# Mutations in a helical minibinder against single-stranded DNA-binding protein

A loop proline marked the binding site on the target, a single-stranded DNA-binding protein, and was touched by both helices of the 69-residue starting minibinder. All structures and outcomes described here were computed, not measured.

Target sequence: MKYPCLVPKRLCRTDISLVMEQEGRDKYGEPLPCFEYSGKCNYQDKAKTIFTADKKMVQITGSALFPGDICPELPVISGGTATIFGGKRKIQEARKARNPDGTVNYTEVLLI

Starting binder: SNLANELKTAKQKHWDVLEEMKDLMEMYQDAKKKGDKKRMRRLKRIMHKKKKEARRLMKIIDRLEEELQ

Co-folded model of the target and the binder:
């Protein structure tokens, strides 16, 4: 355990389900499959304006933190849907916080 | 009451430290891609200090949660 997790499981008390989208399409022009996650997160309401990769301004309204890497299959998570507090929210993006050796310490999912 | 407010404040401070840490971790990966070893060393020192602050806050949160039980 070279890098202790900065988001310990004991702080993650909010149920959440995620459907995470991949960018791109298969060889038949169909969207790539989604990945799913269900578990507990450390959630906080957060009103913040961010800039997307295509330089649009977007206002997020919440942030969910997760220990480790919630979807190792997706290096970049750029969209999807979150179910939390009995409602559906849009995933704006996810950010993986990486240790110096490249392993993922925790994941942050930004919600609209 | 006072303990509940202290706990909320500690959780907010912990979250703020994690936000700073996330930015520092991203900067470190960028420096690593560019082979900028001087910047990597500087960022590692700053991240080490932030990790210590995060751990201190987690201990405070643990103590306050115990007192509220």
């Amino acid at each position: 355990m070279k890098y202790p997790c900065l988001v310990p499981k004991r702080l993650c008390r909010t149920d959440i389900s995620l459907v995470m989208e991949q960018e791109g399409r298969d060889k038949y022009g169909e969207p790539l499959p989604c990945f799913e996650y269900s578990g507990k997160c450390n959630y906080q309401d957060k009103a913040k304006t961010i800039f997307t990769a295509d330089k649009k301004m977007v206002q997020i309204t919440g942030s969910a933190l997760f220990p480790g890497d919630i979807c190792p299959e997706l290096p970049v998570i750029s969209g999807g849907t979150a179910t939390i507090f009995g409602g559906k929210r849009k995933i704006q993006e996810a950010r993986k916080a990486r240790n110096p050796d490249g392993t993922v310490n925790y994941t942050e999912v930004l919600l609209i | 009451s006072n303990l509940a407010n202290e706990l909320k404040t500690a959780k907010q401070k912990h979250w703020d430290v994690l936000e700073e840490m996330k930015d520092l971790m991203e900067m470190y990966q960028d420096a690593k891609k560019k082979g900028d070893k001087k910047r990597m060393r500087r960022l590692k020192r700053i991240m080490h200090k932030k990790k210590k602050e995060a751990r201190r806050l987690m201990k405070i949160i643990d103590r306050l949660e115990e007192e509220l039980q």

Each mutant was built on the running best, initially the starting design, and compared with it. Mutations always refer to the binder.

## Met25Arg + Lys32Arg

In helix 1, Met25 lay against target Ala97, Arg98 and Asn105, while Lys32 hydrogen-bonded to the backbone of the loop proline, Pro100. Predicted affinity fell, and no reliable complex was obtained. Arg25 may have been repelled by target Arg98, although neither mutation was tested alone.

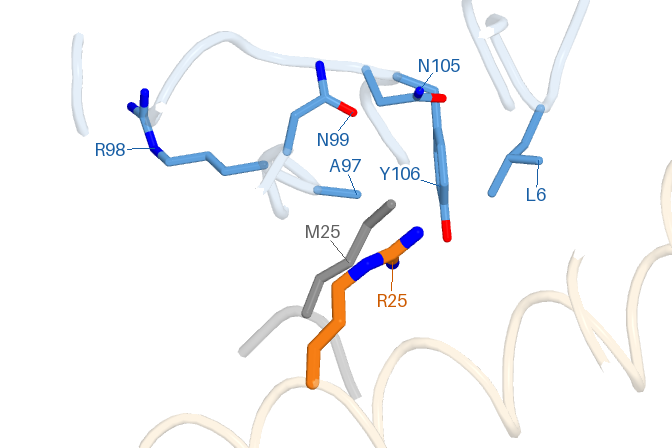
Met25Arg near target Ala97, Arg98 and Asn105, with the old side chain gray, the new one orange and target residues blue. Only one of the repeated predictions is pictured each time, with dashes for its possible hydrogen bonds; a bond that most other predictions lack is treated as absent in the text.

## Leu18Phe

Leu18, in helix 1, touched target Leu6 and hydrogen-bonded through its backbone to target Tyr106. Phenylalanine lowered predicted affinity and left the binder's placement uncertain. The rigid ring was perhaps too bulky for this hydrophobic patch.

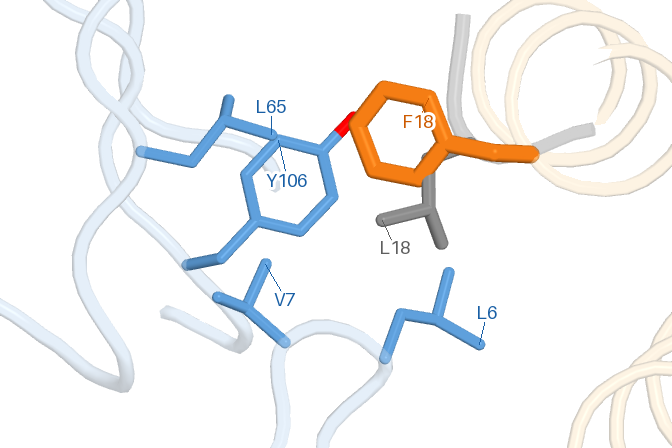
Leu18Phe beside target Leu6, Val7, Leu65 and Tyr106.

## Trp15Met

Trp15 of helix 1 spread across target Asn42, Tyr43, Gln44, Lys46, Ser63 and Leu65. With methionine, predicted affinity dropped. The mutant could not be docked convincingly, suggesting that the starting design relied on the ring's broad footprint.

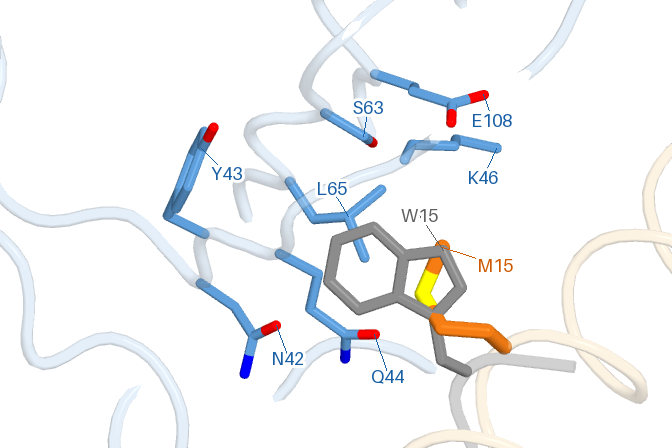
Trp15Met among target Asn42, Gln44, Lys46 and Leu65.

## Met21Ser + Lys32Met

On helix 1, Met21 contacted target Leu6, and Lys32 bonded to the backbone of target Pro100. Predicted affinity fell, with no dependable binding geometry. Serine offers little nonpolar surface and methionine cannot donate lysine's hydrogen bond, so either mutation could have contributed.

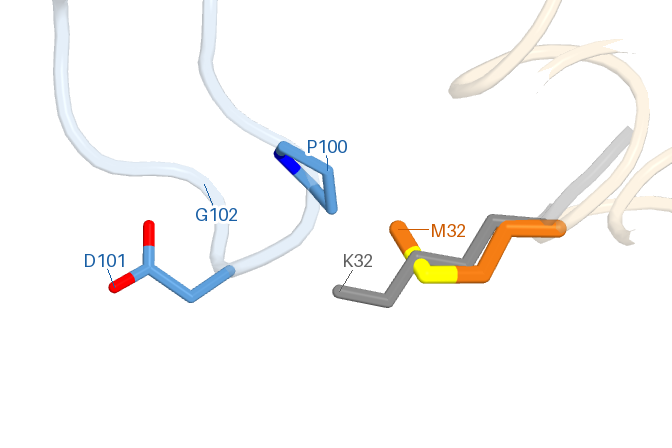
Lys32Met, overlaid on the earlier pose, near target Pro100, Asp101 and Gly102.

## Lys22Met + Met58Lys

Lys22 in helix 1 formed a salt bridge with target Glu108 but sat near the like-charged Arg95; Met58 in helix 2 rested on target Pro8. The pair reduced predicted affinity, and its contacts were unresolved. Losing the bridge or placing a charge against the nonpolar proline might have been responsible.

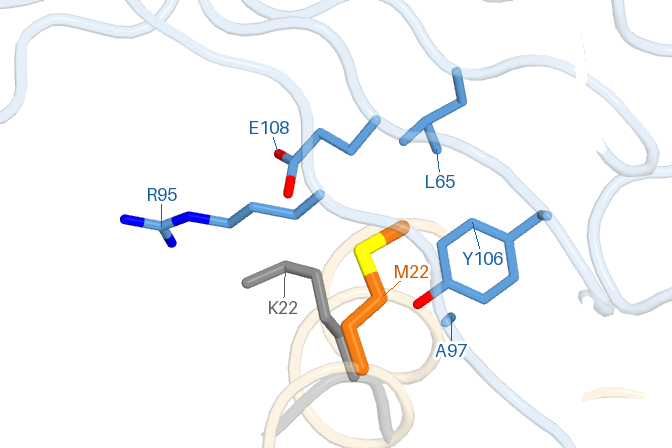
Lys22Met, overlaid on the earlier pose, with target Arg95, Tyr106 and Glu108.

## Leu18Trp + Met58Glu

Leu18 and Met58 covered Leu6 and Pro8, respectively, in the target's N-terminal loop. Predicted affinity declined, and no trustworthy pose emerged. The result was consistent with crowding at binder position 18 or a penalty for charge at 58, without distinguishing them.

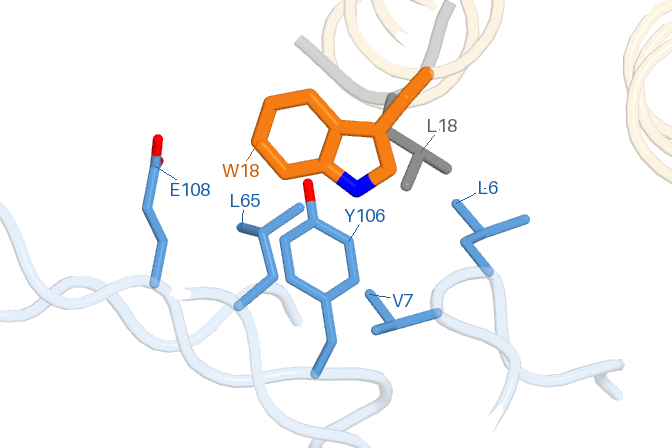
Leu18Trp beside target Leu6, Leu65 and Tyr106.

## Glu19Ile + Tyr28Ala

Along helix 1, Glu19 paired with target Lys46 and Lys48, and Tyr28 leaned on target Pro100. This mutant's predicted affinity fell. Its placement was uncertain, but removing either the complementary charge or the ring against proline was plausibly costly.

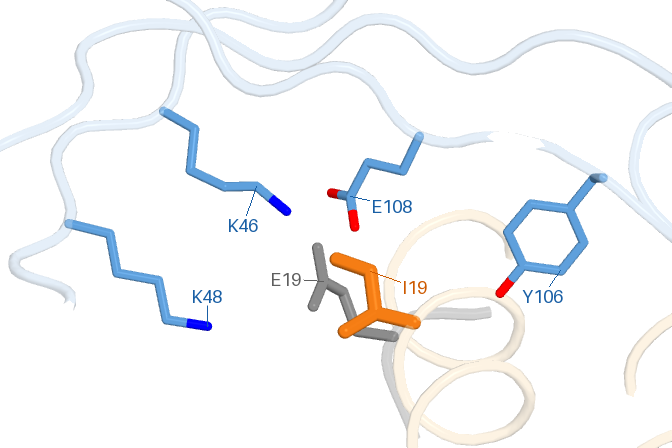
Glu19Ile, overlaid on the earlier pose, near target Lys46, Lys48 and Glu108.

## Trp15Glu + Lys22Gln

Trp15 covered the target surface around Gln44 and Leu65, while Lys22 bridged to target Glu108. Predicted affinity went down, leaving no well-defined complex. Exchanging a broad ring for a carboxylate may have hurt, as may neutralizing the lysine.

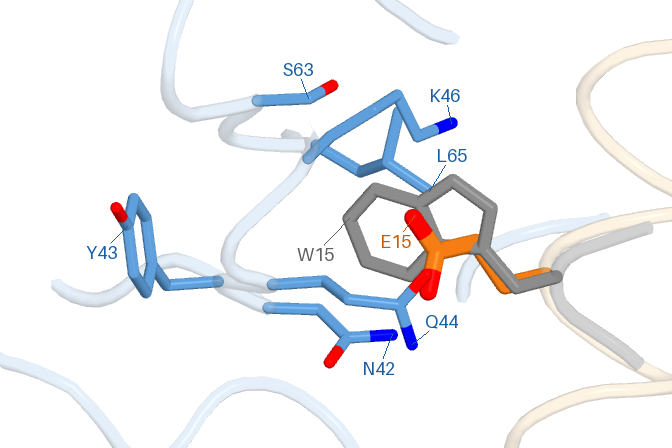
Trp15Glu, overlaid on the earlier pose, with target Gln44, Lys46 and Leu65.

## Met25Tyr

Met25 sat against target Ala97, Arg98 and Asn105, on the strands flanking the Pro100 loop. Predicted affinity fell with tyrosine, so the starting design remained the running best. No reliable contacts could be read, but a flexible nonpolar chain probably fitted here more easily than a large ring.

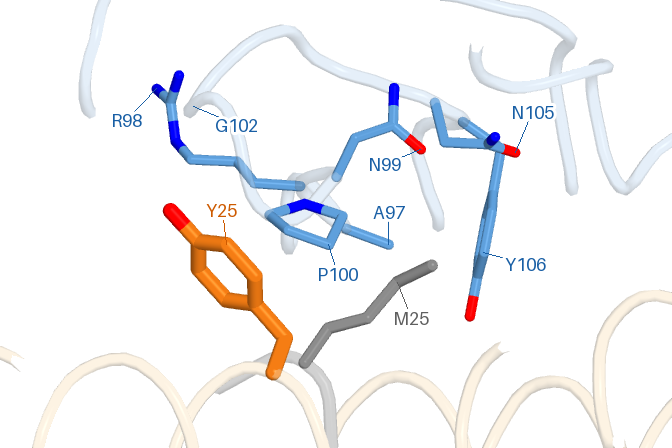
Met25Tyr near target Ala97, Arg98 and Asn105.

## Lys51Val

Lys51, in helix 2, only grazed target Tyr3, Leu6 and Pro100. Predicted affinity rose sharply, and this mutant became the running best. Val51 nestled against target Pro4 and Leu6, and binder Met47, Arg55 and Asp62 gained packing with target Pro100, Pro4 and Arg10, respectively. Replacing a long, charged side chain with a compact hydrophobic one apparently let helix 2 settle onto the target's N-terminal loop.

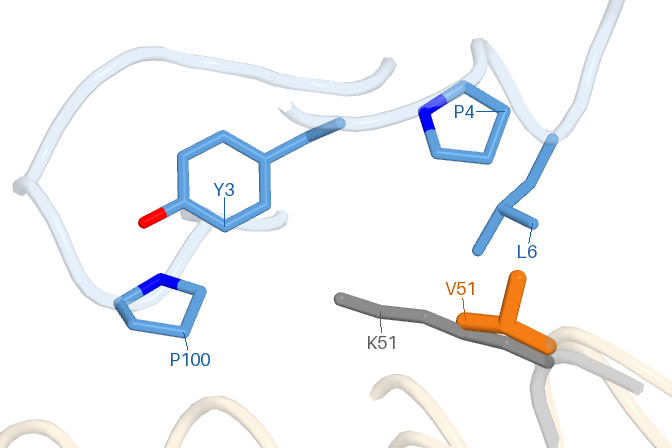
Lys51Val among target Tyr3, Pro4, Leu6 and Pro100.

## Tyr28Phe

Tyr28 lay against target Pro100. Predicted affinity was essentially unchanged with phenylalanine, and tyrosine was retained. Phe28 made the same contact, implying that the hydroxyl added little.

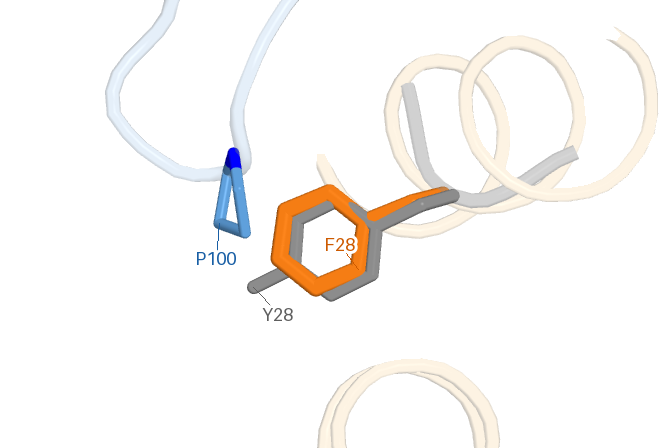
Tyr28Phe beside target Pro100.

## Gln29Asn

Gln29 of helix 1 contacted target Arg98 and hydrogen-bonded to the backbone of target Asn99. Predicted affinity fell steeply, and the mutation was discarded. Asn29 scarcely reached either residue. Asparagine carries the same amide on a chain one methylene shorter, so reach was the likely requirement.

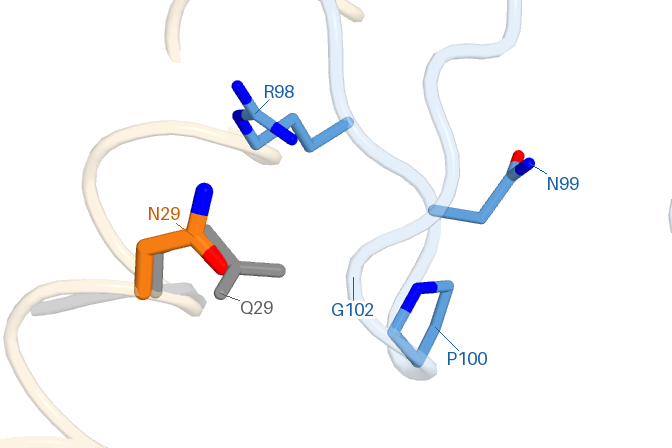
Gln29Asn near target Arg98, Asn99 and Pro100.

## Trp15Val + Lys22Arg

In the running best, Trp15 touched target Asn42, Gln44, Lys46, Ser63 and Leu65, and Lys22 paired with target Glu108 near Arg95. Predicted affinity rose, and both mutations were carried forward.

Val15 touched only target Gln44. Arg22 kept the salt bridge, packed against target Ala97 and Arg95 despite the latter's like charge, and hydrogen-bonded through its backbone to target Tyr106. Binder Met21 lost contact with target Leu6, and Met25 with target Asn105. The new packing may have outweighed these losses, with Val51 perhaps making tryptophan dispensable, but neither mutation could be credited alone.

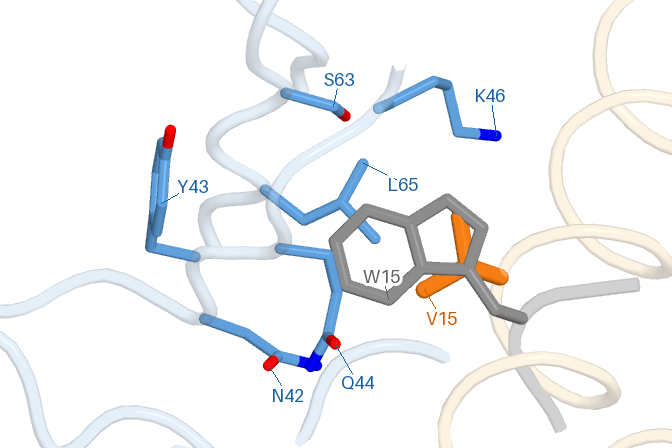
Trp15Val among target Asn42, Gln44, Lys46 and Leu65.

## Arg55Met

Arg55, in helix 2, rested on target Pro4. Predicted affinity held about level, and the running best kept its arginine. Met55 touched the same proline, suggesting that the contact depended on the aliphatic chain more than the charge.

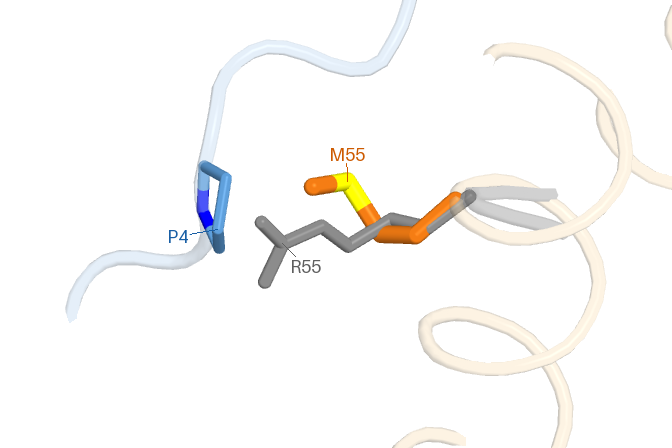
Arg55Met beside target Pro4.

## Glu19Arg + Lys32Glu

Glu19 formed salt bridges with target Lys46 and Lys48, close to Glu108, and Lys32 donated a hydrogen bond to the backbone of target Pro100. Reversing both charges lowered predicted affinity, and neither mutation was kept.

Arg19 bridged to target Glu108 but faced both lysines, while Glu32 hardly met target Pro100. Binder Lys11 gained a backbone hydrogen bond to target Gln44, but Arg22 lost its bonds to target Tyr106 and Glu108, and Gln29 its bond to target Asn99. Repulsion, competition for Glu108 and a looser hold on the loop were all possible causes.

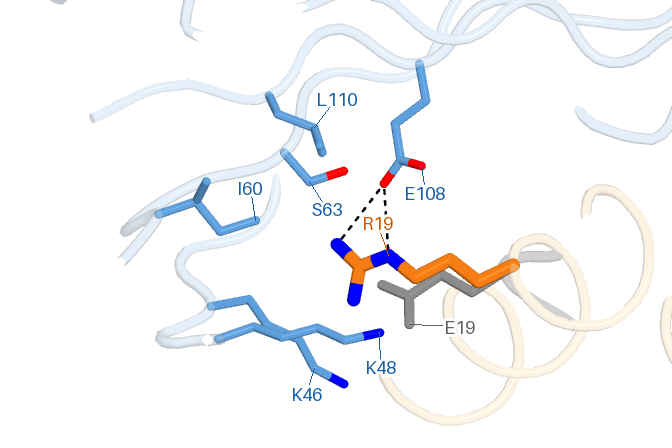
Glu19Arg near target Lys46, Lys48 and Glu108.

## Arg22Met + Arg55Met

Arg22 bridged to target Glu108 while pressing against Ala97 and the positively charged Arg95; Arg55 lay on target Pro4. Predicted affinity rose, making this mutant the running best.

Met22 fitted against target Arg95, Lys96, Ala97 and Tyr106 and kept the backbone hydrogen bond, while Met55 stayed on Pro4. Binder Asp23 and Glu26 gained salt bridges with target Arg95, although Glu19 lost its bridge to target Lys48 and Lys11 approached the like-charged target Arg13.

Because Arg55Met alone had been neutral, Arg22Met probably drove the gain, perhaps by freeing Arg95 to pair with the binder's acidic residues. Met22 had earlier appeared in a losing mutant, but alongside Met58Lys and on a different background.

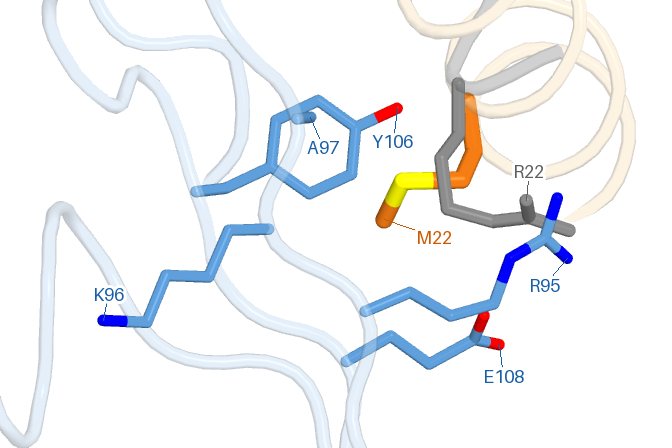
Arg22Met among target Arg95, Lys96, Ala97, Tyr106 and Glu108.

## Trp15Val + Lys22Met + Lys51Val + Arg55Met

The best design overall carried these four mutations, and its predicted affinity stood far above that of the start, with a confidently modelled interface.

Final binder: SNLANELKTAKQKHVDVLEEMMDLMEMYQDAKKKGDKKRMRRLKRIMHKKVKEAMRLMKIIDRLEEELQ

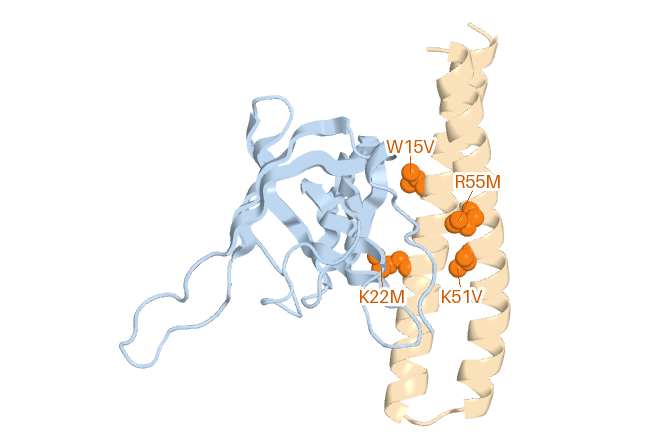
The final complex, with the target pale blue, the binder pale orange and side chains that differ from the start as orange spheres.

## What the target wanted from a binder

The predictions favored nonpolar cover for the target's N-terminal loop, from Tyr3 to Pro8. Compact Val51 gave the largest gain, and binder Leu18, Met21, Met47 and Met58 lined the same surface. At the target's Pro100 loop, the favored binder had a glutamine at 29, long enough to reach the backbone, supported by an aromatic ring at 28 and a hydrogen-bond donor at 32.

Along the target's strands, the predictions favored flexible methionines at binder positions 22 and 25, with acidic residues at 19, 23 and 26 facing target Lys46 and Arg95. Binder position 55 accepted arginine or methionine, whereas valine at 15 was tested only with other changes in place.

Disfavored binder choices were aromatic bulk at 18 or 25, a shorter amide at 29, lysine at 51 and, in the starting design, methionine at 15. Paired mutations also argued, less firmly, against a charge at 58 and reversed charges at 19 and 32.